User: The target is a helix-turn-helix protein from Idiomarinaceae.

Target sequence: MLVAEEFLSTLGKLIKHQRSLSMDQAEFAKRLGCGVNTVYRMEKGQPVNSLTLLSALELLGLLEHFTKVLDDQYARVANGPQRKRRKLDEDFSNDF

Starting binder sequence: SFSEETLREIYELRGEIAAVLKENVSPEYAEAFSRELDQYLKARDPEQIRFYAQALADYVEEKAPEDEELQELARRLEEVVS

Predicted complex (target, then binder):
């Protein structure tokens, strides 16, 4: 099994758990603009439309942490110099 | 693929299940179930029909574990489509 498949499986379980605390599958599907079969598929870790999946996470209040990690990773790639200067930052604070 | 007799049984179960869901569980889910299962039946997609039978069985076990009629109908649908 791919790491991506394992991730979707765990994510599906988390979505089901959190959805079950607040609303029925039919209401969840309605708010997402998808079918109840799509909700069930998502909760089983099956592939679904990516925006639908992210919208599900957002609706359940689960997206913030993933967004933080994503933003941090992008900031590192987008704002990093072509070559990091040999620089005495906090990593090498033993030089004055 | 399903025989015509099996398809007839599936359509009959769909109607019975939707009626009980609408009356006793969720009119919204009943409508979605009826519509979406019908789409897969028209598409002649046996794997999706089997998957949806599982989806129904899981749903009714969660939402109406005490409804013996609905549990039996869901079980029969899974058997018919297996």
């Amino acid at each position: 099994m791919l790491v991506a498949e394992e991730f979707l499986s765990t994510l599906g379980k988390l979505i089901k758990h959190q959805r079950s605390l607040s609303m029925d599958q039919a209401e969840f599907a309605k708010r997402l603009g998808c079918g109840v079969n799509t909700v069930y598929r998502m909760e089983k870790g099956q592939p679904v439309n990516s925006l639908t999946l992210l919208s599900a996470l957002e609706l359940l209040g689960l997206l913030e942490h993933f967004t933080k990690v994503l933003d941090d990773q992008y900031a590192r790639v987008a704002n990093g110099p072509q070559r990091k200067r040999r620089k005495l930052d906090e990593d090498f604070s033993n030089d004055f | 693929s399903f025989s015509e007799e099996t398809l007839r049984e599936i359509y009959e179960l769909r109607g019975e299940i939707a009626a009980v869901l609408k009356e006793n569980v969720s009119p919204e889910y009943a409508e979605a179930f009826s519509r979406e299962l019908d789409q897969y039946l028209k598409a002649r997609d046996p794997e999706q029909i089997r998957f949806y039978a599982q989806a129904l069985a899981d749903y009714v076990e969660e939402k109406a574990p005490e409804d013996e009629e609905l549990q039996e109908l869901a079980r029969r649908l899974e058997e018919v489509v297996s």

All structures and effects on binding here are computed predictions, not measurements.

Would Q54E be a step backward for this binder?

Expert: Yes, predicted binding worsens sharply. Q54, in the binder's third helix, only grazes target Y40. Glutamate adds a negative charge at similar size, and the design has no reliable placement on the target. That faint original contact doesn't explain so large a loss.

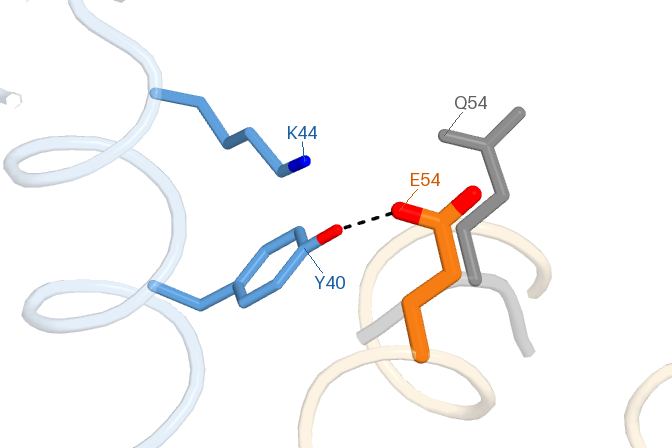
Q54E near target Y40 and K44, with the old side chain gray, the new one orange and target residues blue. The close-ups each come from a single predicted structure, whose polar contacts are dashed; a bond that most other predictions lack is treated as absent in the text.

User: I'm thinking about F51Y. Worth it?

Expert: Probably not; binding is predicted to fall steeply. F51, in helix 3, rests against target Y40, R41 and Q46. With tyrosine, no convincing complex emerges, perhaps because the added hydroxyl is hard to accommodate there.

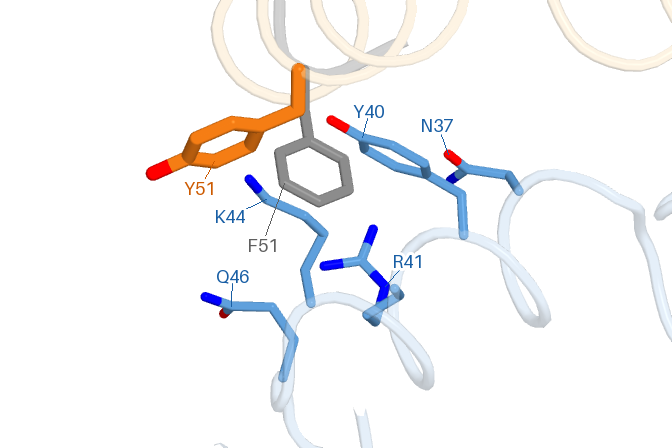
F51Y laid onto the earlier design's pose, with target N37, Y40, R41, K44 and Q46.

User: Sort A32L into one of three bins: stronger binder, weaker binder, or no change.

Expert: Weaker binder, by a wide predicted margin. A32, in helix 2, sits against target V36, and leucine leaves the binding arrangement uncertain. The spot probably has room only for a small side chain.

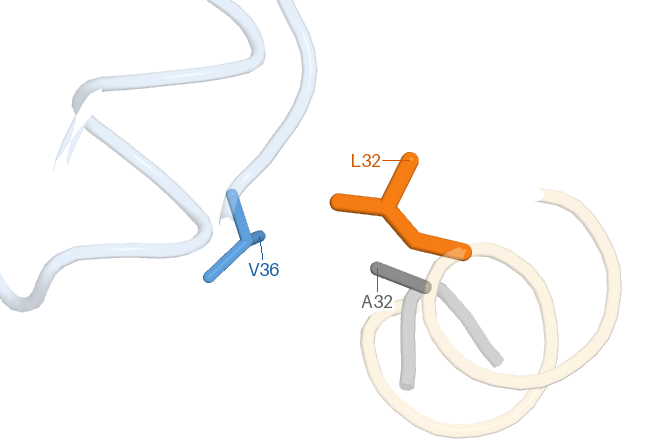
A32L beside target V36.

User: Verdict on D38L?

Expert: Beneficial in the prediction, so this design becomes the baseline. Neither residue at this helix 2 position touches the target steadily, so contacts don't explain the gain. Leucine favors helices more than aspartate does and may steady the binder's fold.

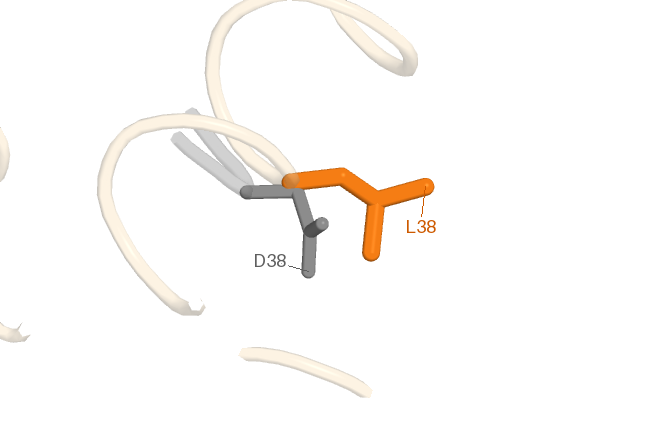
D38L, with no target residue close enough to be drawn.

User: If we swap in Y52V, does the binder hold onto the target any differently?

Expert: Yes, its predicted hold weakens. Y52, in helix 3, touches target V36 and N37, while valine reaches only N37 and may be too short. Binder Y40 also loses its hydrogen bond to target N37, although binder Q54 gains one to target Y40.

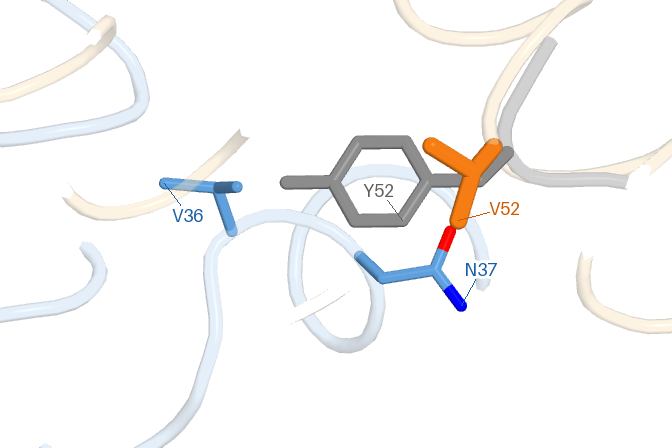
Y52V beside target V36 and N37.

User: Would S26H with Y29S be a step backward?

Expert: Yes, modelled binding worsens. In a binder loop, H26 leans on target D24, which serine only brushes. In helix 2, S29 trades the ring's contacts with target A26 and V36 for a hydrogen bond to D24. Binder E36 also loses its hydrogen bonds to the target backbone. The losses may outweigh the gains, but neither replacement can be blamed alone.

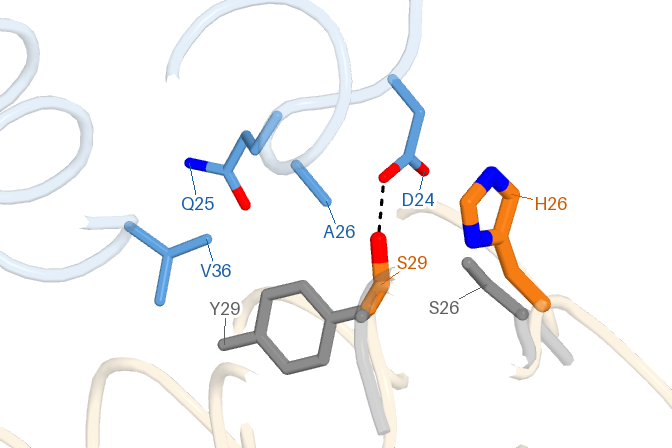
S26H and Y29S with target D24, Q25, A26 and V36.

User: Is Y59R together with E62Q worth it?

Expert: Probably not; a large drop in binding is predicted. In helix 3, Y59 touches and hydrogen-bonds to target D24, and E62 forms a salt bridge with target K16. This design removes both the ring and the negative charge and finds no dependable fit, leaving their separate effects unclear.

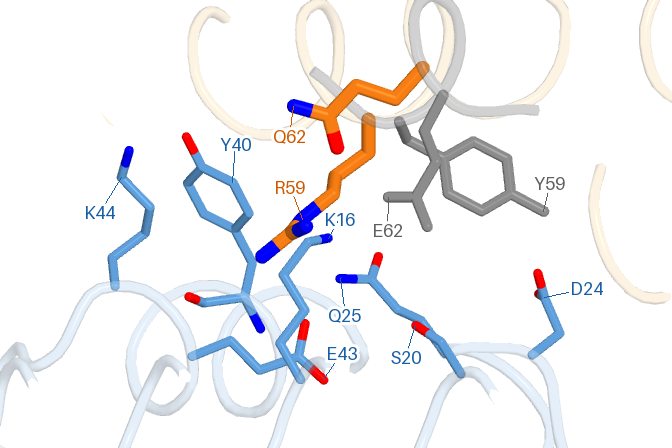
Y59R and E62Q laid onto the baseline pose, with target residues including K16, D24 and Q25.

User: Which bin for Y59H alone: stronger, weaker or unchanged?

Expert: Much weaker, as modelled. The design has no well-defined position on the target. Histidine's smaller ring probably cannot reproduce tyrosine's combination of packing and reach toward target D24.

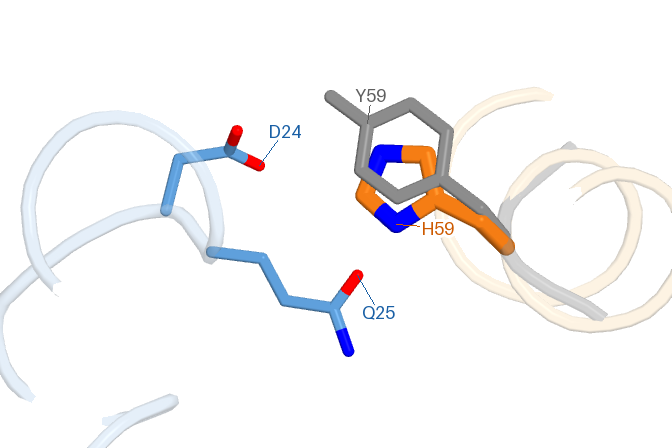
Y59H laid onto the baseline pose, with target D24 and Q25.

User: Verdict on F51D?

Expert: Strongly detrimental in the prediction. In the baseline, binder F51 lies against target N37, Y40 and R41. Aspartate substitutes a short, charged group for that broad surface, and no trustworthy complex results, despite the positive charge of target R41 nearby.

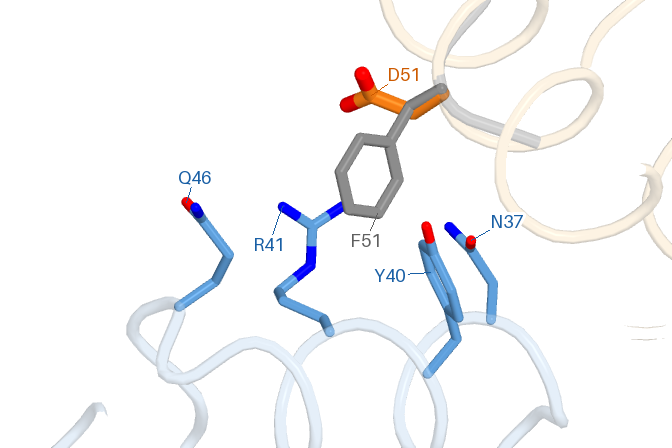
F51D laid onto the baseline pose, with target N37, Y40, R41 and Q46.

User: Does swapping in Y52L change the binder's hold?

Expert: Yes, it is predicted to hold on better, and Y52L joins D38L in the baseline. Leucine gives up target V36 but stays against N37 and adds a backbone-mediated hydrogen bond with it. Binder Y40 also settles against target N37, though binder K63 loses its salt bridge to target D24. Leucine may fit this spot better than bulky tyrosine or short valine.

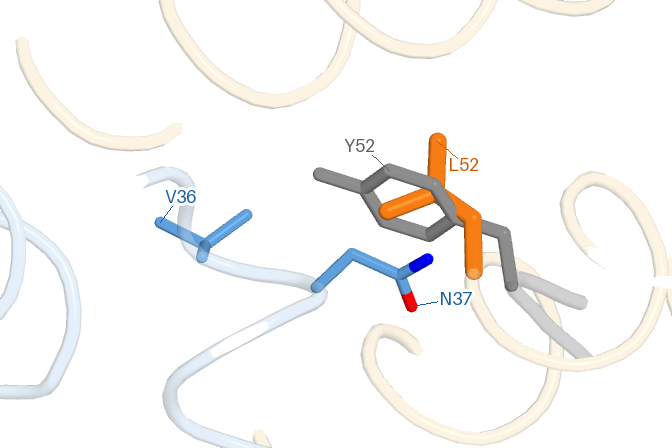
Y52L beside target V36 and N37.

User: Would Y59K be a step backward?

Expert: Yes, a long one for predicted binding. Binder Y59 now rests on target Q25. Lysine hydrogen-bonds to that residue instead, while binder Y29 loses touch with target Q25 and A26. A flexible chain seems a poor substitute for the ring.

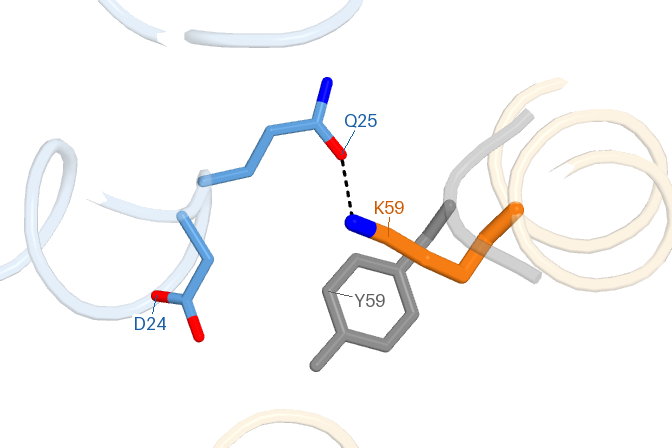
Y59K beside target D24 and Q25.

User: What about F51D on this baseline? Worth it?

Expert: Probably not; binding is expected to fall. Binder F51 lies against target R41, whereas aspartate only skims N37 and R41. Binder Q48 also loses its hydrogen bond to target N37. The replacement appears to surrender packing without a firm polar contact in return.

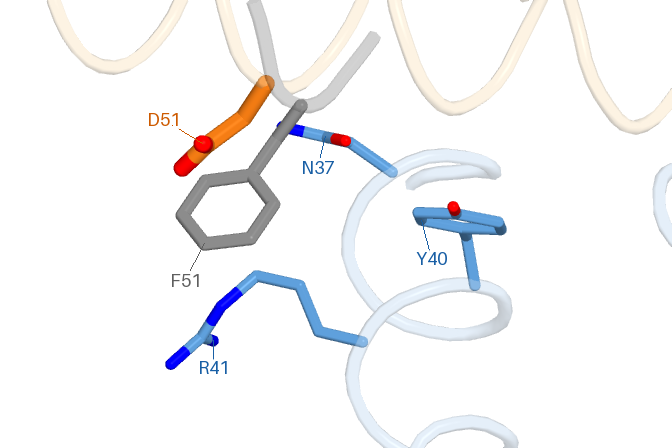
F51D with target N37, Y40 and R41.

User: Sort Y59H on this baseline: stronger, weaker or no change?

Expert: Far weaker, by prediction. Histidine hydrogen-bonds to target Q25 in place of tyrosine's packing, and binder Q54 loses its hydrogen bond to target Y40. As with lysine, the new polar contact apparently cannot compensate.

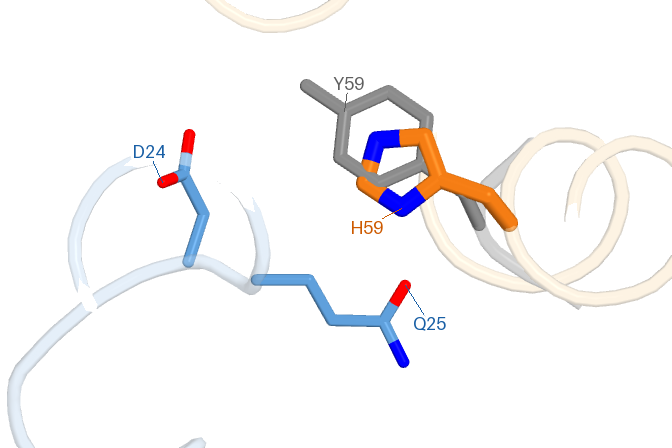
Y59H beside target D24 and Q25.

User: Verdict on Y29L plus Y59H?

Expert: Highly detrimental to computed binding, with no settled arrangement of the two proteins. The baseline's Y29 covers target Q25, A26 and V36, and its Y59 also meets Q25. Y59H already does badly alone, so leucine's share is unknown, but it offers no rescue.

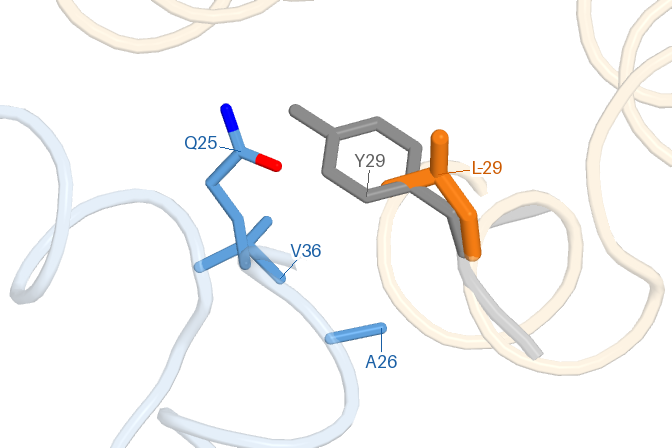
Y29L laid onto the baseline pose, with target Q25, A26 and V36.

User: If we swap in E36Q, does the binder hold on any differently?

Expert: Yes, its predicted hold is far poorer. E36, in helix 2, nestles against target G35 and V36 and hydrogen-bonds to the backbone of V36 and N37. Glutamine yields no credible complex. A negative charge probably suits the exposed backbone NH groups at the start of this target helix.

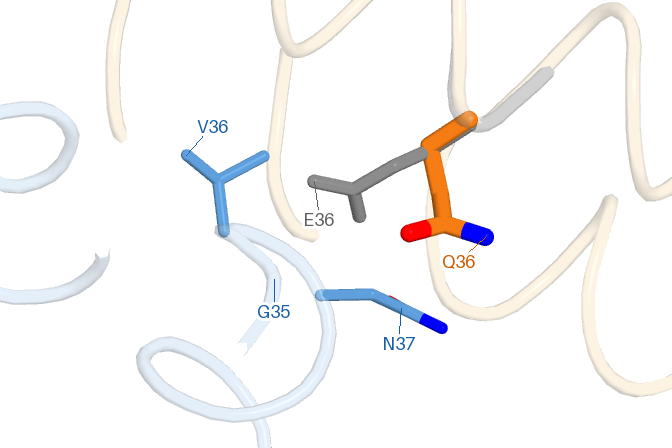
E36Q laid onto the baseline pose, with target G35, V36 and N37.

User: Would F51S with Q54E be a step backward?

Expert: No, a predicted step forward, and both enter the baseline. S51 exchanges the ring's contact with target R41 for a hydrogen bond to target N37. E54 keeps glutamine's packing and hydrogen bond with target Y40, and binder K63 regains its salt bridge to target D24. Q54E alone fares badly in the starting binder, so its effect seems to depend on its neighbors. Neither replacement can take sole credit.

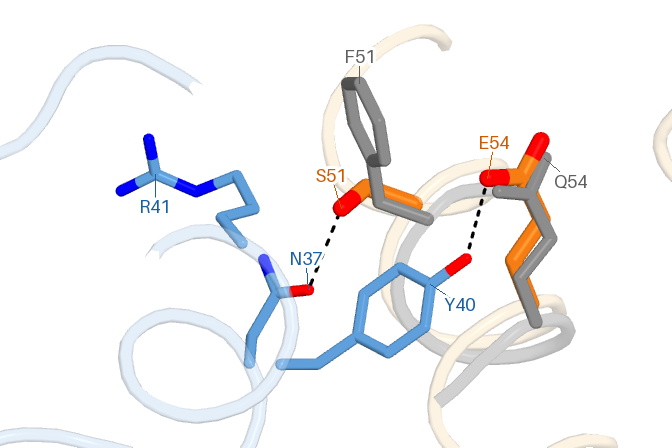
F51S and Q54E with target N37, Y40 and R41.

User: I'm considering Y59T. Worth it?

Expert: Probably not; predicted binding drops heavily. Binder Y59 here spans target D24 and Q25 and hydrogen-bonds to D24. Threonine makes only a hydrogen bond to Q25, and binder K63 loses its salt bridge. Threonine is probably too short to cover this patch.

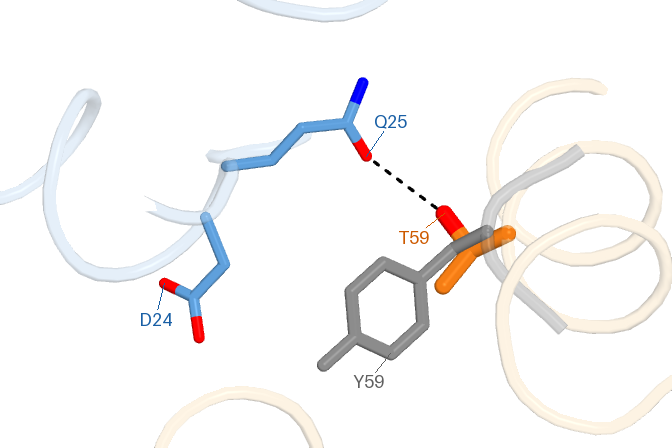
Y59T beside target D24 and Q25.

User: Which design comes out best, and what does this target want from a binder?

Expert: The design carrying D38L, F51S, Y52L and Q54E, which is predicted to bind far better than the start and has a confidently modelled interface.

Its sequence: SFSEETLREIYELRGEIAAVLKENVSPEYAEAFSRELLQYLKARDPEQIRSLAEALADYVEEKAPEDEELQELARRLEEVVS

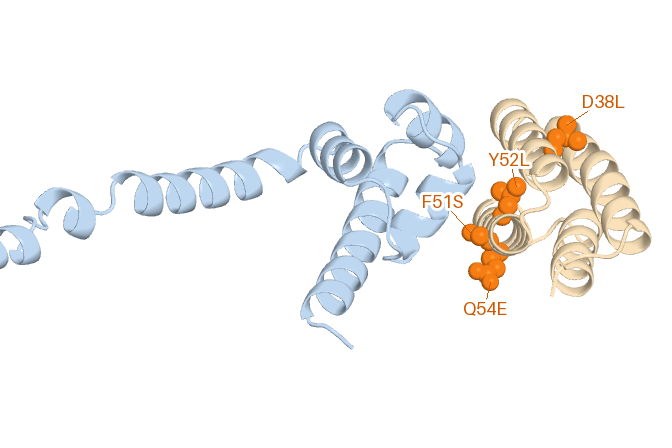
The whole final complex, with the target pale blue, the binder pale orange and side chains that differ from the start as orange spheres.

On binder helix 2, the predictions favor a small A32 against target V36 and a negatively charged E36 at the backbone of target V36 and N37. Binder Y29 probably helps by covering target A26 and V36, though it is never replaced alone. Away from the interface, they favor leucine over aspartate at binder position 38.

On helix 3, they favor L52 against target N37, and the pairing of a small, polar S51 with E54, which hydrogen-bond to target N37 and Y40 respectively. Binder position 59 needs tyrosine's ring and reach beside target D24 and Q25. Charged residues complete the modelled interface, with binder D58 and E62 meeting target K16, and binder K63 meeting target D24.

The predictions argue against giving the binder bulk at 32, a neutral amide at 36, tyrosine or aspartate at 51, valine at 52, or Q54E without the accompanying replacements. Most consistently, they disfavor trading Y59 for histidine, lysine or threonine, even when a new hydrogen bond forms.